Scientist: A methionine sits among charged helix residues on our target, a RelE/ParE family toxin from a type II toxin-antitoxin system of Rothia nasimurium.

The target sequence is: MSASSWSLIYDKDCIKALKKLDKPTRRRIMDALDWLASSPTPQAHCKALTGEFTGLWRYRIGNYRVILDLDQGELIIIALNAGHRSKIYR

The starting antibody Fv is: VH: EVQLVESGGGLVQPGGSLRLSCAASGFTLSIFPIHWVRQAPGKGLEWVASIYEIFDSDSYADSVKGRFTISADTSKNTAYLQMNSLRAEDTAVYYCARGGINVGREPDGDPNALNYWGQGTLVTVSS VL: DIQMTQSPSSLSASVGDRVTITCRASQSIGNHLAWYQQKPGKAPKLLIYSASNLQSGVPSRFSGSRSGTDFTLTISSLQPEDFATYYCQQGLGSIWTFGQGTKVEIK

Colleague: H: and L: mark the binder's heavy and light chains, target residues have no prefix, and numbering runs sequentially along each chain. None of these binders has been made or tested; structures and binding effects alike are predictions.

Scientist: Is the H:D58N variant worth synthesizing for tighter binding?

Colleague: No, it is predicted to bind worse. Neither side chain makes steady contact from this CDR-H2 position. Elsewhere, L:N31 loses its contacts with A3 and S5, with no obvious link to the substitution.

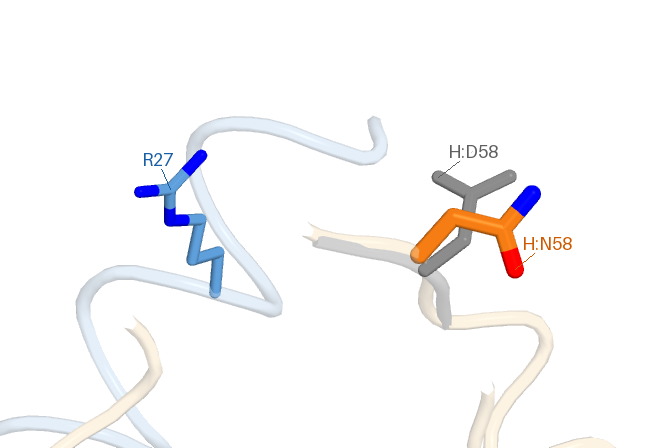
H:D58N near R27, with the old side chain gray, the new one orange and the target blue. The close-ups each come from a single predicted structure, whose polar contacts are dashed; the text goes by what most predictions agree on, which may be fewer bonds.

Scientist: In which direction does H:R105K push binding?

Colleague: Nowhere; predicted binding stays put. The CDR-H3 arginine only grazes I78 and lysine finds no steady partner, so there seems little to lose. Arginine stays.

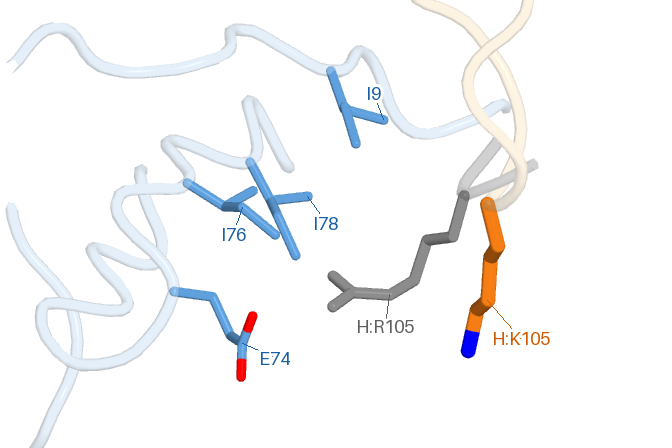
H:R105K with I9, E74, I76 and I78.

Scientist: How would L:I29H change engagement with the target?

Colleague: It leaves modelled engagement about the same. Either residue merely brushes S38 from CDR-L1, and the starting design remains our baseline.

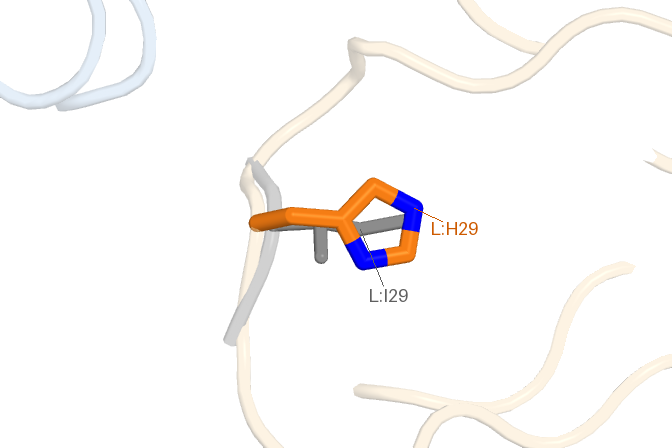
L:I29H, with no target residue close enough to draw.

Scientist: What happens to affinity with H:P107Q and L:S52V?

Colleague: Predicted affinity rises, and both join the baseline. Neither original residue has a steady contact. Now the CDR-H3 glutamine skims S7 and I9, the CDR-L2 valine skims S2, and H:G104 gains a backbone-to-backbone hydrogen bond with Y10. Removing proline may let the loop settle against that strand, though the two effects aren't separated.

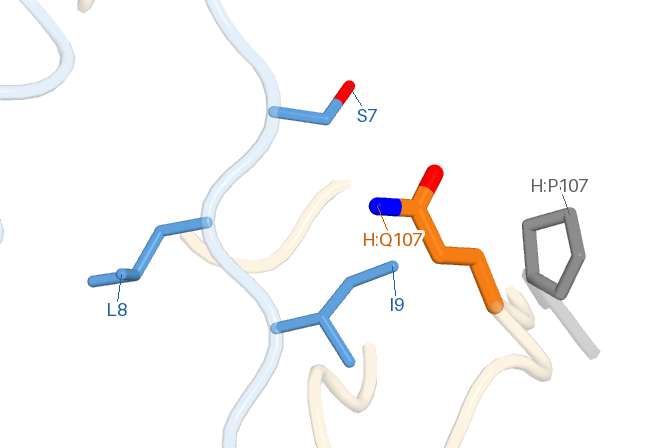
H:P107Q with S7, L8 and I9.

Scientist: I'm deciding whether to order H:N102V. Does it bind better or worse than the baseline?

Colleague: Far worse, by prediction. This CDR-H3 position keeps its backbone hydrogen bond with Y10 but stops packing against it, and L:N31 loses its packing with S5. Valine's branched shape may fit the tyrosine poorly.

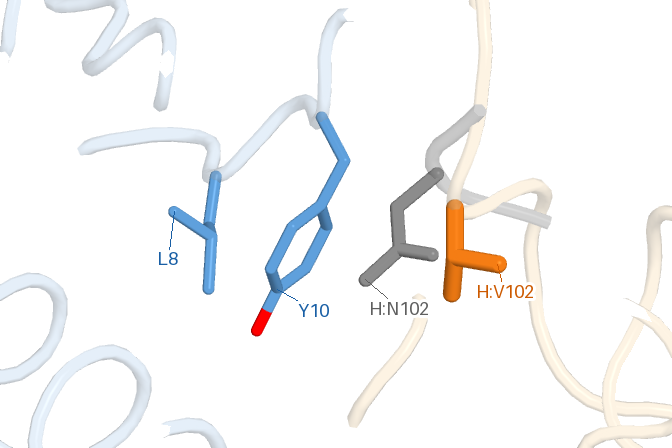
H:N102V beside L8 and Y10.

Scientist: Is H:N112I with L:N31H worth synthesizing?

Colleague: No, expected binding is much weaker. In CDR-H3, isoleucine cannot make the asparagine's hydrogen bond to D34. In CDR-L1, histidine still rests against S5 but loses the bond to A3's backbone. L:H32's bond to the D34 backbone and L:L92's packing with W35 also go. Either substitution could be responsible.

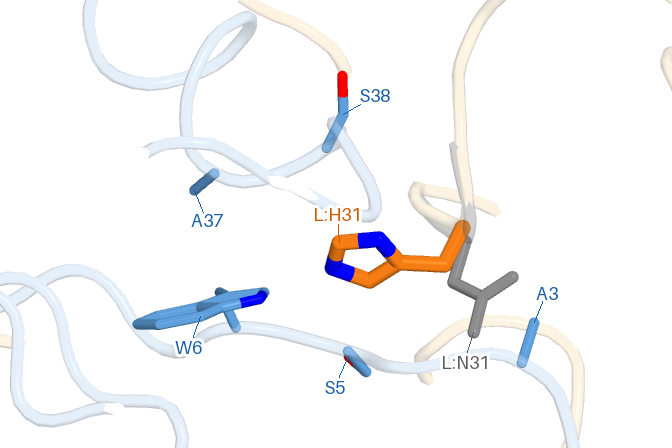
L:N31H with A3, S5, W6, A37 and S38.

Scientist: Which way do H:S57D and H:D58S push binding?

Colleague: Sharply downward in the prediction. H:S57 only grazes R26 and M30, whereas aspartate forms a salt bridge with R27. But in this baseline H:D58 bridges to K23, and serine keeps only its backbone bond to R27. The H:D56–K23 bridge, H:N112–D34 bond and L:L92–W35 packing vanish too. Shifting the charge along CDR-H2 apparently costs more than it gains.

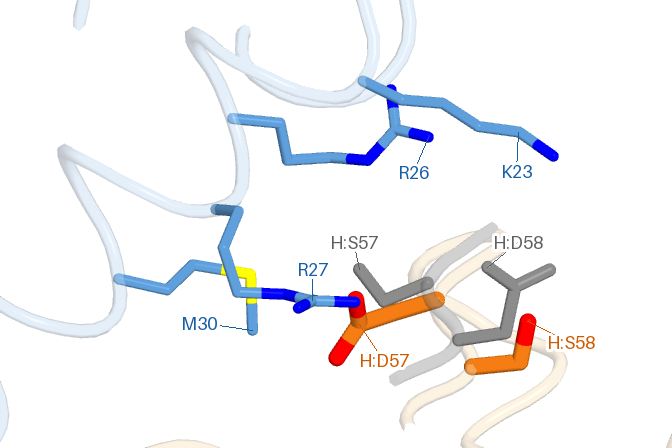
H:S57D and H:D58S with K23, R26, R27 and M30.

Scientist: How would H:F55Y with L:G93K change engagement?

Colleague: It greatly weakens predicted engagement. In the baseline, H:F55 in CDR-H2 nestles against Y10, I15 and M30, while the L:G93 backbone in CDR-L3 bonds to D34. The variant cannot be placed reliably, so an unwelcome hydroxyl or a crowded lysine is only a guess.

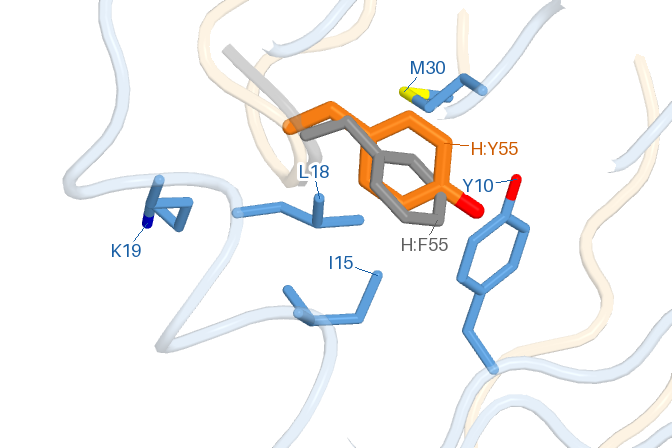
H:F55Y with Y10, I15, L18, K19 and M30.

Scientist: What happens to affinity when L:S94E is introduced?

Colleague: Computed affinity falls steeply. This CDR-L3 serine lies against R27 and hydrogen-bonds to D31 through both backbone and side chain. No trustworthy binding arrangement emerges for glutamate; plausibly it is too long and repels D31.

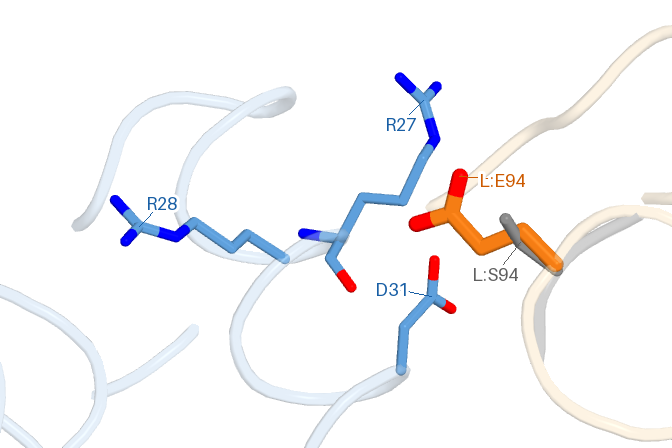
L:S94E laid onto the earlier design's pose, with R27, R28 and D31.

Scientist: Suppose I order H:V103I with L:G93N. Better or worse than the baseline?

Colleague: Worse; predicted binding drops. In CDR-H3, isoleucine packs against I15 as valine does. Asparagine trades glycine's backbone bond to D34 for packing against D31. H:N102 gains a bond to L8's backbone, but the H:N112–D34 and L:L92–W35 contacts go, suggesting the cost lies around D34.

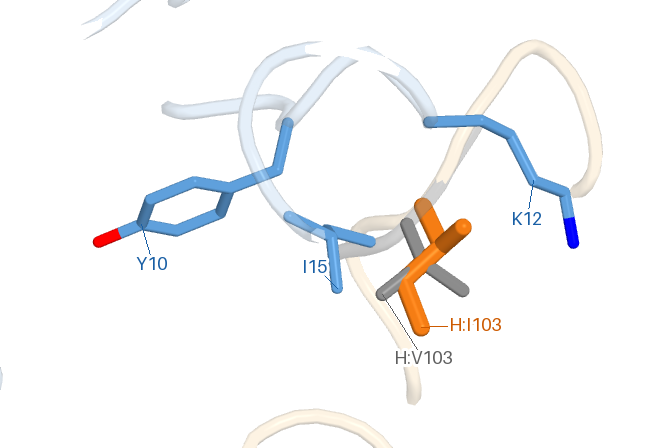
H:V103I with Y10, K12 and I15.

Scientist: Is H:S57L worth making if I want tighter binding?

Colleague: Yes, likely so: predicted binding improves, and it enters the baseline. Where serine hardly reaches R26 and M30, leucine packs against K23, R26, R27 and M30. Lysine and arginine have long hydrocarbon stems, which together with methionine probably give leucine a nonpolar bed on this charged helix.

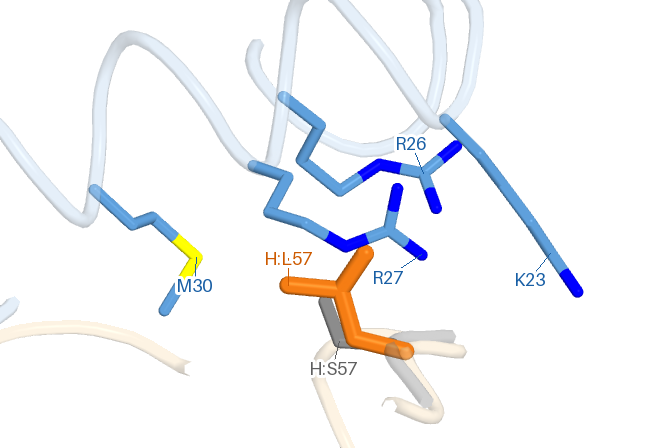
H:S57L with K23, R26, R27 and M30.

Scientist: In which direction do H:Q107G and L:I95P push binding?

Colleague: Downward, as modelled. Glycine gives up a faint touch on S7, and neither residue at L:95 makes steady contact. Yet H:N112, L:H32 and L:G93 each lose a hydrogen bond to D34. Proline may reshape CDR-L3, or glycine may loosen CDR-H3.

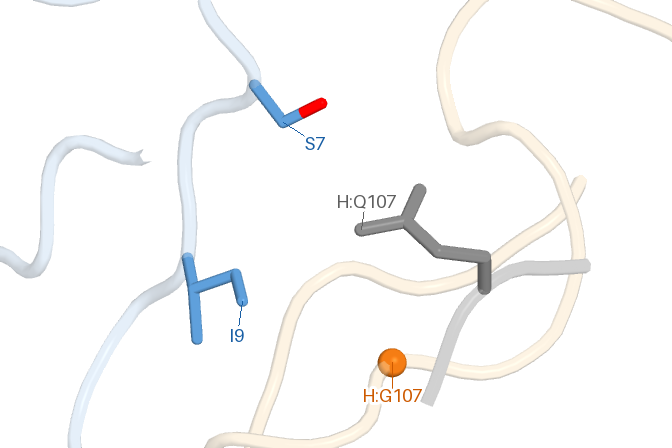
H:Q107G beside S7 and I9.

Scientist: How would H:L57Y plus H:G104P change engagement?

Colleague: Predicted engagement weakens greatly. Tyrosine keeps the packing with R27 and M30 but not K23 and R26. Proline, which lacks an amide hydrogen and restricts the backbone, loses glycine's bond with Y10. H:N102 gains a bond to L8's backbone, while H:I54 loses one to K19 and H:F55 comes away from L18. The blame could be shared.

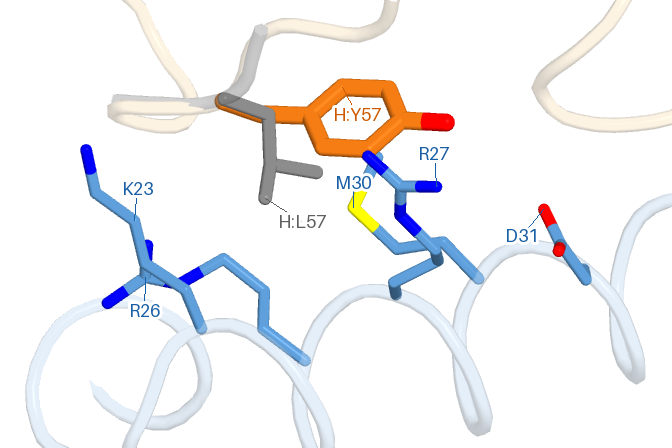
H:L57Y with K23, R26, R27, M30 and D31.

Scientist: What happens to affinity with H:S59T and H:N112D?

Colleague: Expected affinity falls. Serine and threonine alike just brush R27 from CDR-H2. Aspartate loses the hydrogen bond to D34, and L:H32 loses one too. Replacing a donor with a negative charge near D34 seems the likelier cause, though it isn't isolated.

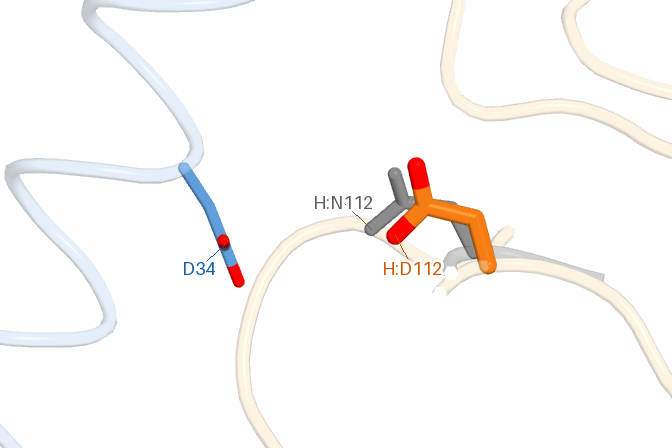
H:N112D with D34.

Scientist: I'm considering H:F55M with H:L57R. Does that bind better or worse than the baseline?

Colleague: Much worse, the predictions say. Methionine keeps phenylalanine's contacts except L18. Arginine forms salt bridges with D31 and D34 but retains only M30 from leucine's packing. Elsewhere, H:D56–R26 packing and an H:N102–L8 bond appear, while H:I54–I15 packing and bonds from H:N112 and L:H32 to D34 disappear. New charge pairs seem not to repay the lost fit.

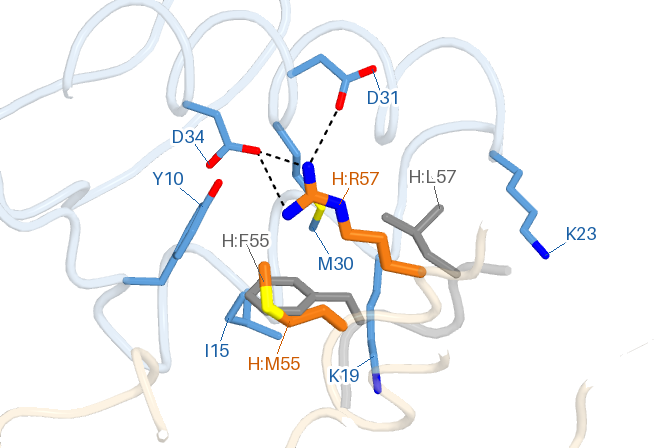
H:F55M and H:L57R with Y10, I15, K23, M30, D31 and D34.

Scientist: Is the variant with H:I101S and H:E106R worth synthesizing?

Colleague: Likely yes; predicted binding improves, and both are carried forward. Within CDR-H3, H:101 has no steady contact either way, while arginine replaces an unengaged glutamate and forms a salt bridge with E74. H:Q107 now packs against S7 and bonds to L8's backbone, although H:G104 loses its Y10 bond. The charge reversal is a plausible explanation, but serine may contribute.

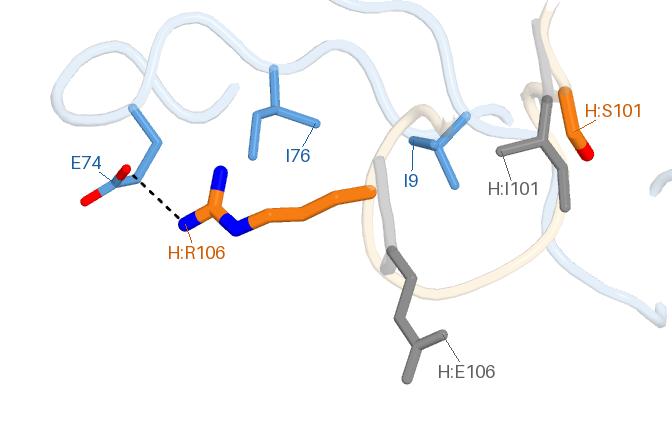
H:I101S and H:E106R with I9, E74 and I76.

Scientist: Which way does L:G93A push binding?

Colleague: Predicted binding stays about level, so glycine remains. Alanine keeps the backbone bond to D34, adds one to D31 and packs against M30 and D31. An H:Q107–S7 bond and L:V52–A3 packing appear, while the H:I54–K19 bond goes. A methyl group seems to fit, but the added contacts bring no clear gain.

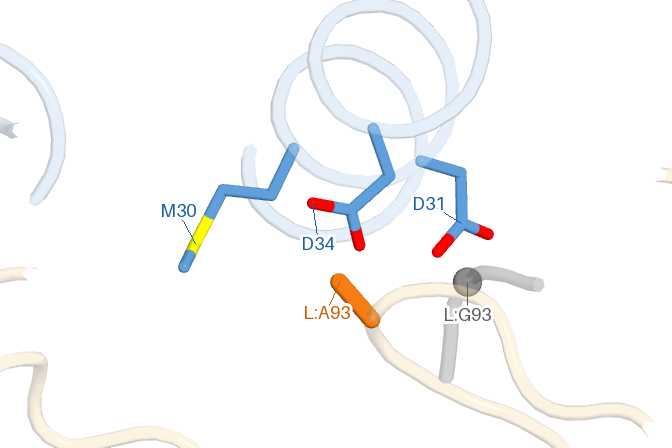
L:G93A with M30, D31 and D34.

Scientist: Which design comes out best overall?

Colleague: The one carrying H:S57L, H:I101S, H:E106R, H:P107Q and L:S52V. It is predicted to bind far better than the start, with a confidently modelled interface.

Its sequence is: VH: EVQLVESGGGLVQPGGSLRLSCAASGFTLSIFPIHWVRQAPGKGLEWVASIYEIFDLDSYADSVKGRFTISADTSKNTAYLQMNSLRAEDTAVYYCARGGSNVGRRQDGDPNALNYWGQGTLVTVSS VL: DIQMTQSPSSLSASVGDRVTITCRASQSIGNHLAWYQQKPGKAPKLLIYSAVNLQSGVPSRFSGSRSGTDFTLTISSLQPEDFATYYCQQGLGSIWTFGQGTKVEIK

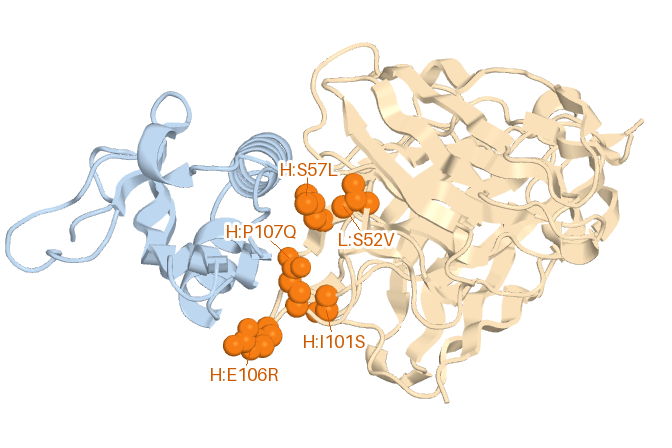
The final complex, with the target pale blue, the binder pale orange and side chains that differ from the start as orange spheres.

Scientist: So what does this target want from a binder?

Colleague: The predictions favor a nonpolar center: phenylalanine at H:55 against Y10, I15, L18 and M30, H:I54 and H:V103 against I15, and leucine at H:57 along K23, R26, R27 and M30. Along the strand, they favor asparagine at H:102 against Y10 and glutamine at H:107 beside S7, L8 and I9. Complementary charges flank these, with H:D58 at K23 and H:R106 at E74, though support for those two and H:Q107 comes from paired substitutions.

The acidic end of the helix suits neutral hydrogen-bond donors: L:S94 for D31, and H:N112, L:H32 and the backbone of a small residue at L:93 for D34, with L:L92 packed against W35. The predictions argue against valine at H:102 and glutamate at L:94. Less directly, they warn against an acid at H:112, bulk at L:93, and trading central packing or the bonds around D34 for a new salt bridge.